Side-chain replacements in a minibinder against a DUF4384 domain-containing protein

Target, a DUF4384 domain-containing protein from Bacteroidales: MSFTTVNADDDVKVVISTSKSTNYVLYPAITGVFLKLDTRDGTIQAIVPSNPKKNRVLNAEPLALDKKPGRFEMYPTDSSWVWVLFDSETGNLWNVNWNAKSIVLSKIPVTEAAY

Starting binder, 77 residues: MSLREELREYQGESEAAEVFRKVEKNERLRNEFERLLKKYGMSVEEFKRLFDKAMDGEEPKNLPKELMDFGLRVYYA

Structure prediction before any mutation:
Amino acid sequence: MSFTTVNADDDVKVVISTSKSTNYVLYPAITGVFLKLDTRDGTIQAIVPSNPKKNRVLNAEPLALDKKPGRFEMYPTDSSWVWVLFDSETGNLWNVNWNAKSIVLSKIPVTEAAY
Amino acid sequence: MSLREELREYQGESEAAEVFRKVEKNERLRNEFERLLKKYGMSVEEFKRLFDKAMDGEEPKNLPKELMDFGLRVYYA
């Protein structure tokens, strides 16, 4: 698998992979804490392997009915406790404040350029 | 009052109180916490208020990143 490539000298491309992504991806949030994303529907868990009592559902409500592996992705920010969740089918974005008890997901509004 | 004695005064179920119980029992964590509090001029009481607010979902604009990261690391340890 390659994030960047199609392979021949005169046919190099950034591959948005056509192979199926896995159903789940595990992201390192901070030392000892992972975010487990269901790439099909945008549901997320925090996983703490050394202290499983702290495992926690961050978002249990599916954000998509048409569940495709690889549809949802997450990206870190400069803030250790905030990630961005991305729906590659609609372009929707959410802040994921994984340390919060009550408001974990907040939709990032689409900002229309004035021009 | 020593940092250890001060931390023991915070009882209850808040996220900061859980951090304090772990820090109180661990000399390395106490030394690190004391260093960070001194670096940023922050009291234990201020840290508790700000950390508990951040864990409730408020933006931690007045909590230095190093102190927030410390609290999270200890909380989830």

The site combined hydrophobic target residues (Ile30, Val33, Val48, Trp81, Trp98) with polar ones (Asn51, Ser80, Asn99) and positive charges (Lys54, Arg56, Lys101). The starting binder met it mainly through helix 5, with further contacts from helices 2 and 4 and from loops. Every structure and binding effect described here was predicted by computation, not measured. Each candidate was made from the incumbent, the best design up to that point, and compared with it.

1. The Y76Q variant was predicted to engage the target far less strongly than the incumbent. Binder Tyr76, in helix 5, had rested against target Val33, Val48, Lys54 and Trp98. With glutamine the binder could not be placed reliably, perhaps because a polar amide covered this largely hydrophobic patch poorly.

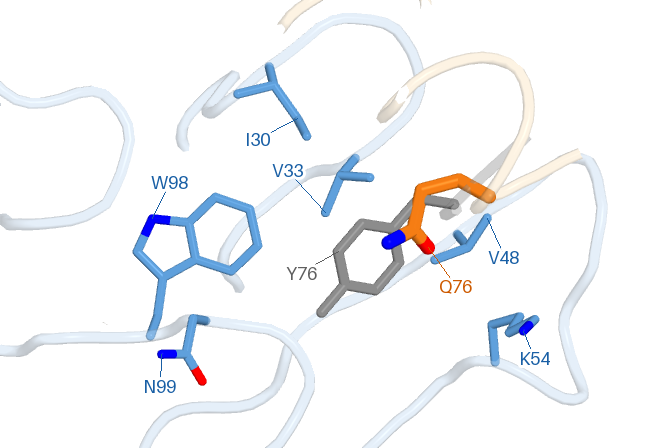
Y76Q, with the old side chain gray, the new one orange and target residues, including Val33, Val48 and Trp98, blue. These views use one predicted model apiece and draw its polar contacts as dashes; the text follows the consensus of the predictions, so the two can differ.

2. The candidate with Y75Q and Y76V was a worse predicted binder than the incumbent. Binder Tyr75 had lain against target Lys54 and hydrogen-bonded to it. With both rings gone, the binding geometry became uncertain. The penalty was milder than for Y76Q, a difference the contacts did not explain.

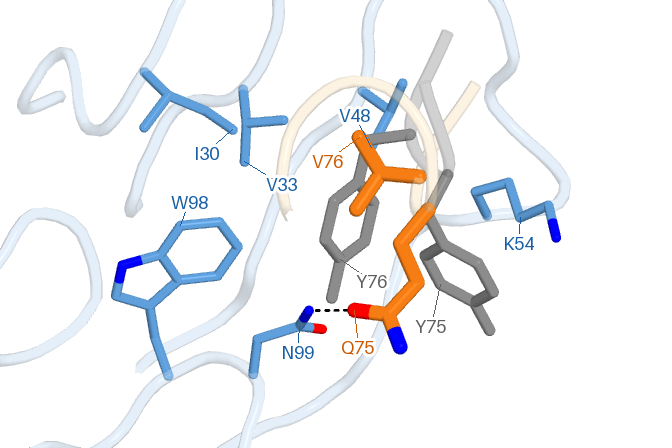
Y75Q and Y76V, with target Val33, Val48, Lys54 and Trp98.

3. Y76A with A77L: a far worse binder, by prediction. The binder's terminal Ala77 had hydrogen-bonded through its backbone to target Asn51, and the candidate gave no dependable model of the complex. Losing the Tyr76 ring was a plausible cause, although the leucine's share could not be separated.

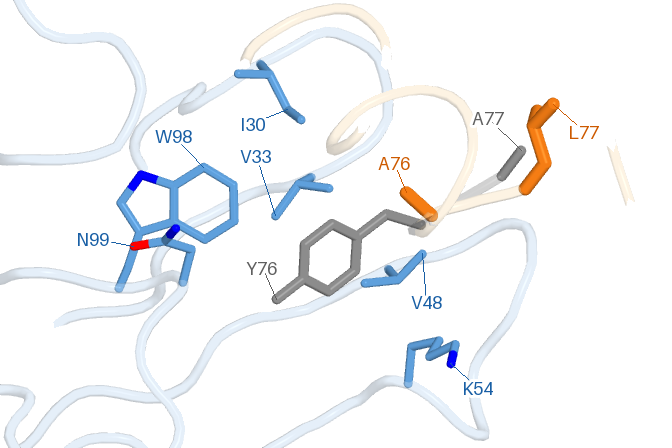
Y76A and A77L laid onto the earlier design's pose, with target Val33, Val48 and Trp98.

4. The binder bearing Y76G was expected to engage the target far less tightly than the incumbent. Again no trustworthy placement emerged. Glycine left nothing to cover target Val33, Val48 and Trp98, and may also have loosened the end of helix 5.

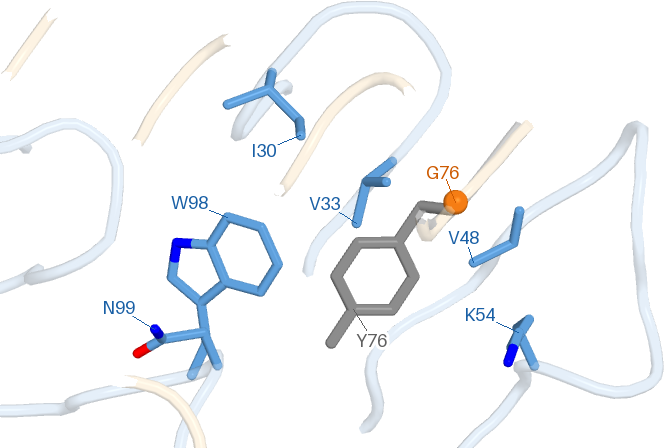
Y76G laid onto the earlier design's pose, with target Val33, Lys54 and Trp98.

5. The E59D variant was computed to engage the target more strongly than the incumbent, and took its place. Neither glutamate nor aspartate at this binder loop position touched the target consistently. Binder Ala54, however, gained a backbone hydrogen bond to target Asn99, so the shorter side chain may have helped indirectly by settling the neighbouring helix 4.

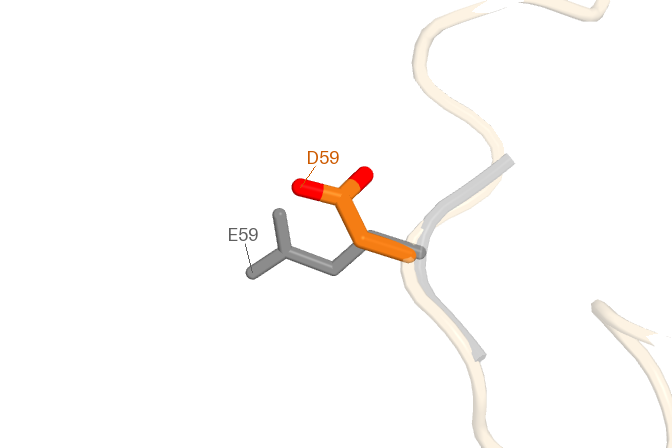
E59D, with no target residue close enough to be drawn.

6. The D69K candidate was a worse predicted binder than the incumbent. Asp69, in binder helix 5, had hydrogen-bonded to target Ser80, which lysine only grazed. A short carboxylate probably suited the serine better than a long, flexible amine did.

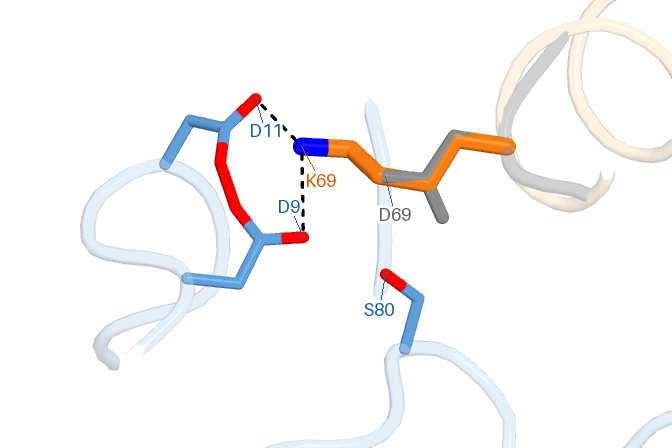
D69K, with the old binder laid onto the new pose beside target Asp9, Asp11 and Ser80.

7. K65A: a better predicted binder, carried forward alongside E59D. In the incumbent, Lys65 of helix 5 had leaned on target Trp81. Alanine kept that contact, and binder Met68 gained one with target Asn99. A small, helix-favoring residue may have let the helix sit more snugly.

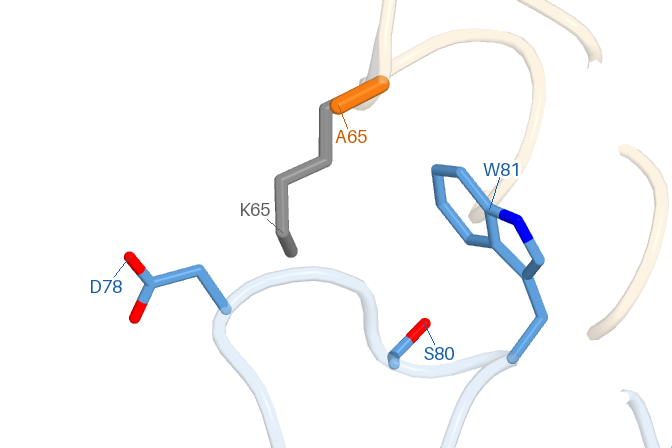
K65A, with target Asp78, Ser80 and Trp81.

8. The binder bearing A65I was modelled as engaging the target less tightly than the incumbent. Both side chains lay against target Trp81, so the contacts did not account for the drop. Isoleucine's branched bulk may have fitted less easily between helix and ring.

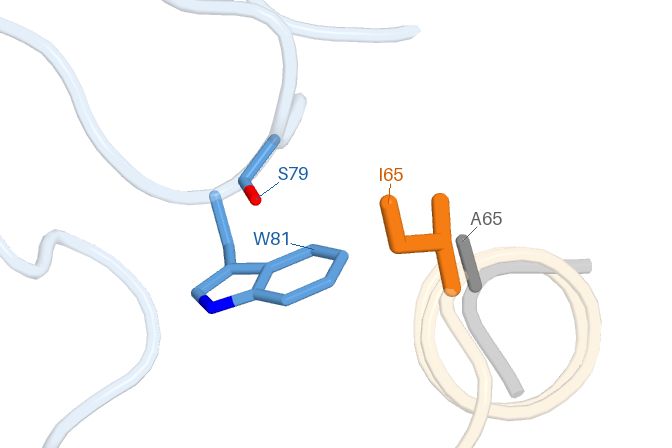
A65I, with target Ser79 and Trp81.

9. The variant combining D69L and Y76L was predicted to engage the target far less strongly than the incumbent, and its position on the target was unresolved. Binder Leu69 could not supply aspartate's hydrogen bond to target Ser80, while Leu76 was hydrophobic but lacked a flat ring. Either loss could have contributed.

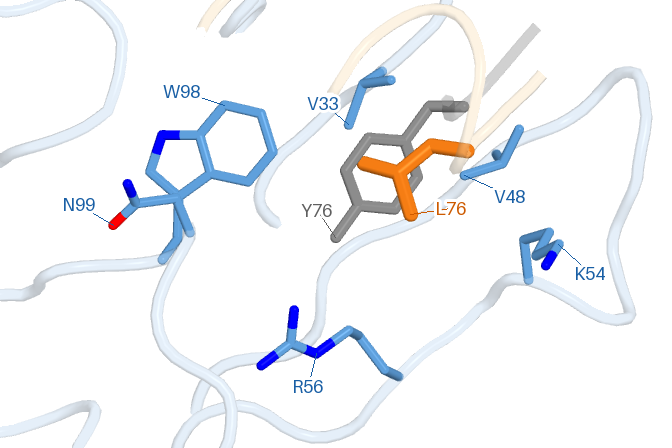
Y76L, with target Val33, Val48, Lys54 and Trp98.

10. The R73K candidate was about as good a predicted binder as the incumbent, which stayed. Both residues at this helix 5 position only brushed target Ile30, consistent with a minor role. Binder Leu72 lost its contact with target Asn99 at no evident cost.

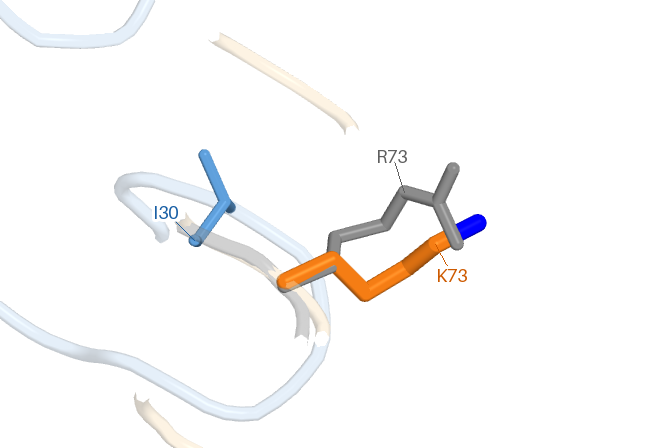
R73K, with target Ile30.

11. E18G with A65G: a far worse computed binder. Glu18, in binder helix 2, had formed a salt bridge with target Lys54. That vanished, as did binder Tyr75's hydrogen bond and packing with the same lysine, and Gly65 scarcely reached target Trp81. Both glycines could also have destabilized their helices, so neither could be blamed alone.

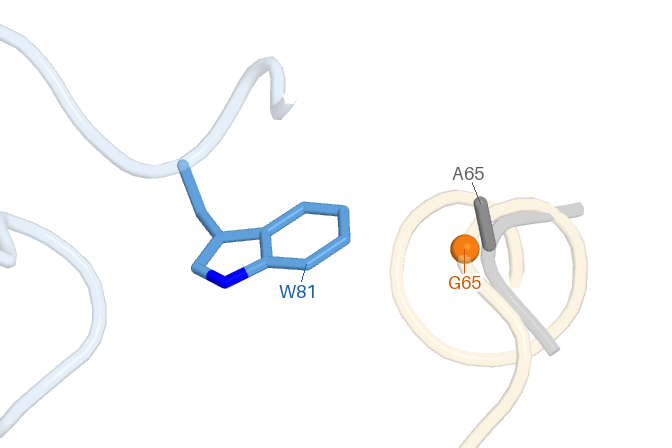
A65G, with target Trp81.

12. The binder bearing M55E and L72F was expected to engage the target far less tightly than the incumbent. Binder Met55 had rested on target Asn99, and binder Leu72 among target Trp81, Trp98 and Asn99. No reliable complex emerged, possibly because of the new charge, crowding by the larger ring, or both.

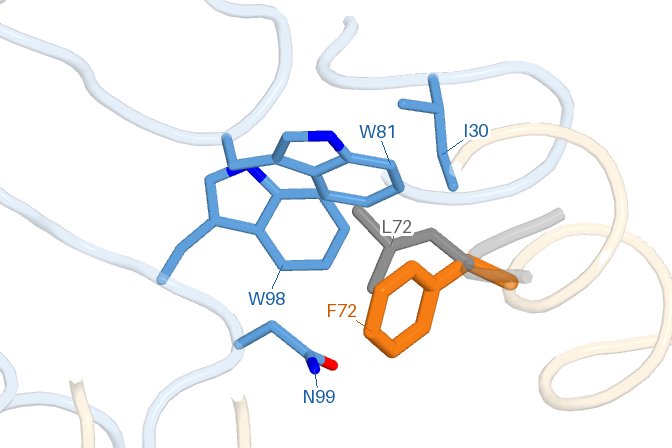
L72F, with target Ile30, Trp81, Trp98 and Asn99.

13. The variant with K61E and Y76F was predicted to engage the target more strongly than the incumbent, and both replacements were kept. Binder Phe76 still met target Val33, Lys54 and Trp98, though not Val48, and binder Met68 parted from target Asn99. Binder loop residue 61 had no lasting target contact before or after. The tyrosine hydroxyl thus appeared dispensable, but the contacts did not explain the gain, and neither replacement was tested alone.

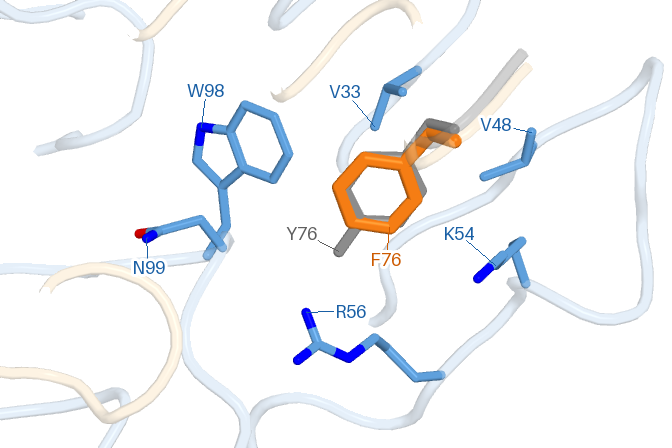
Y76F, with target Val33, Val48, Lys54 and Trp98.

14. The E18R candidate was a far worse predicted binder than the incumbent. The salt bridge to target Lys54 disappeared, and arginine found no stable partner. Binder Tyr75 now hydrogen-bonded to that lysine through its backbone instead, and binder Phe76 reached target Val48. Neither apparently made up for reversing the charge opposite a lysine.

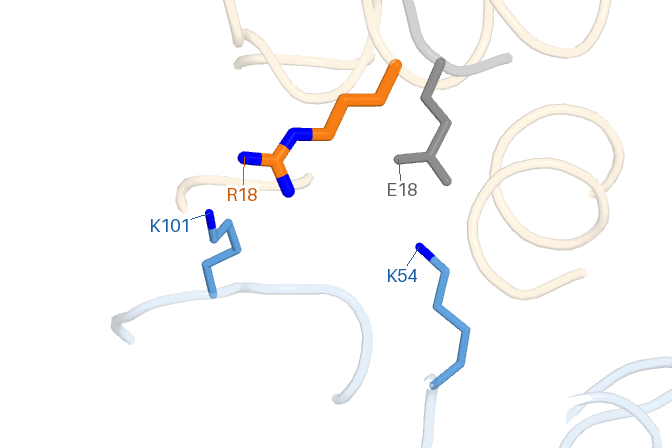
E18R, with target Lys54 and Lys101.

15. M55Q: a far worse binder, as modelled. Glutamine, in binder helix 4, kept methionine's backbone hydrogen bond with target Lys101, but lay against that lysine instead of target Asn99. Binder Ala54 lost its bond to Asn99, and binder Glu15 left Lys101 for target Arg56 and Asn99. Binder Lys22 also came near the like-charged target Lys54. The nonpolar methionine had probably held this region in register.

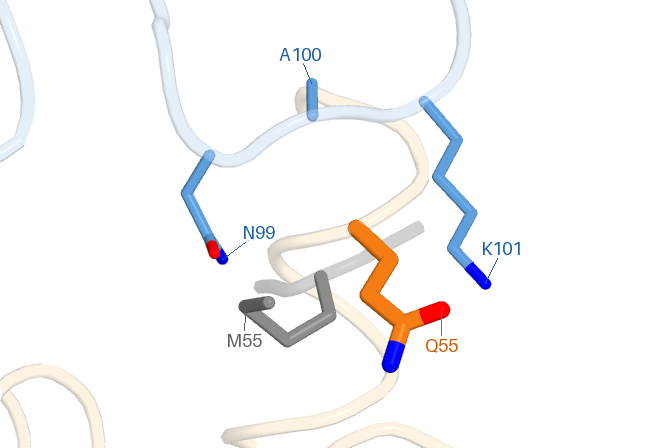
M55Q, with target Asn99, Ala100 and Lys101.

16. The binder bearing M68F was computed to engage the target less tightly than the incumbent. Phenylalanine kept methionine's contact with target Trp81 and added target Asn99, but binder Leu72, one turn along helix 5, lost target Trp98. The rigid ring may have propped the helix away from that tryptophan.

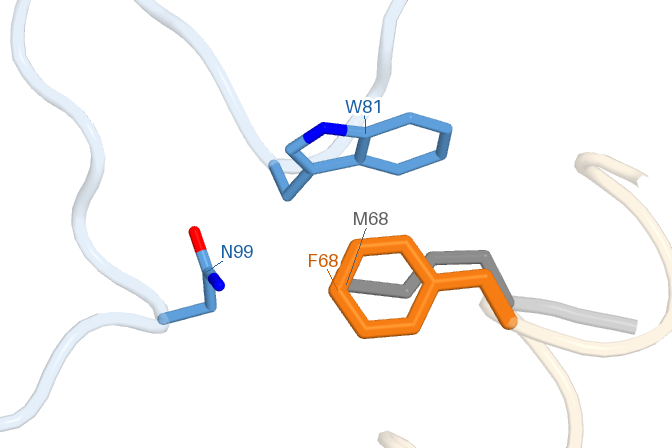
M68F, with target Trp81 and Asn99.

17. The variant with E18K and A65E was predicted to engage the target far less strongly than the incumbent. Binder Glu65 stayed against target Trp81 and added hydrogen bonds to target Ser80. However, the salt bridges from binder position 18 to target Lys54 and from binder Asp56 to target Lys101 were lost, and binder Tyr75 held Lys54 only by a backbone bond. Given E18R, charge reversal was the likelier cause, though A65E was not isolated.

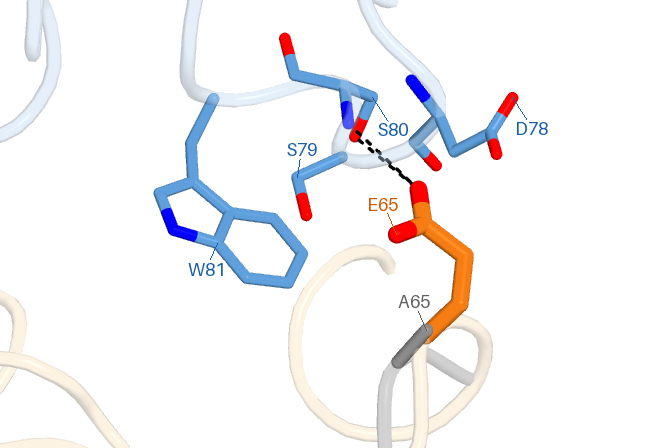
A65E, with target Asp78, Ser79, Ser80 and Trp81.

The best design overall was candidate 13, which carried E59D, K61E, K65A and Y76F. It was predicted to bind far better than the start, with a confidently modelled interface.

Final binder: MSLREELREYQGESEAAEVFRKVEKNERLRNEFERLLKKYGMSVEEFKRLFDKAMDGEDPENLPAELMDFGLRVYFA

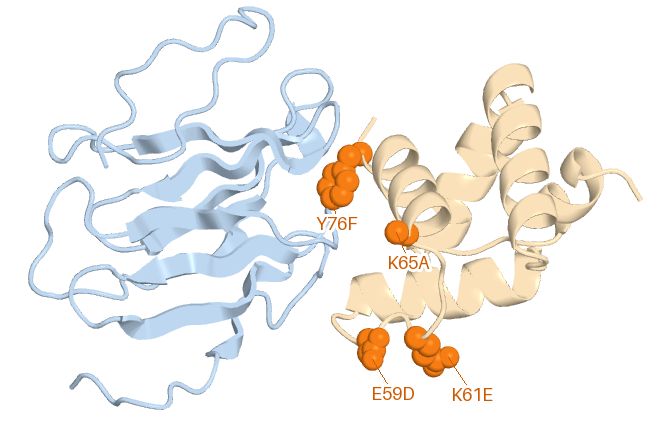
The final complex, with the target pale blue, the binder pale orange and side chains that differ from the start as orange spheres.

The predictions favored a closely fitted hydrophobic face on binder helix 5. This meant an aromatic ring at position 76 against target Val33, Lys54 and Trp98, with binder Leu72 touching both target tryptophans. Beside target Trp81, flexible methionine did better than phenylalanine at binder position 68, and alanine better than lysine or isoleucine at 65.

Around that face, they favored acidic binder residues: Glu18 opposite target Lys54, and Asp69 at target Ser80. Binder Glu15 and Asp56 paired with target Lys101 but were never varied. Binder Met55 suited target Asn99, and binder Tyr75, never replaced alone, supported target Lys54. The changes to avoid were a nonaromatic residue at binder position 76, a positive charge at 18 or 69, a polar side chain at 55, and added bulk at 65 or 68.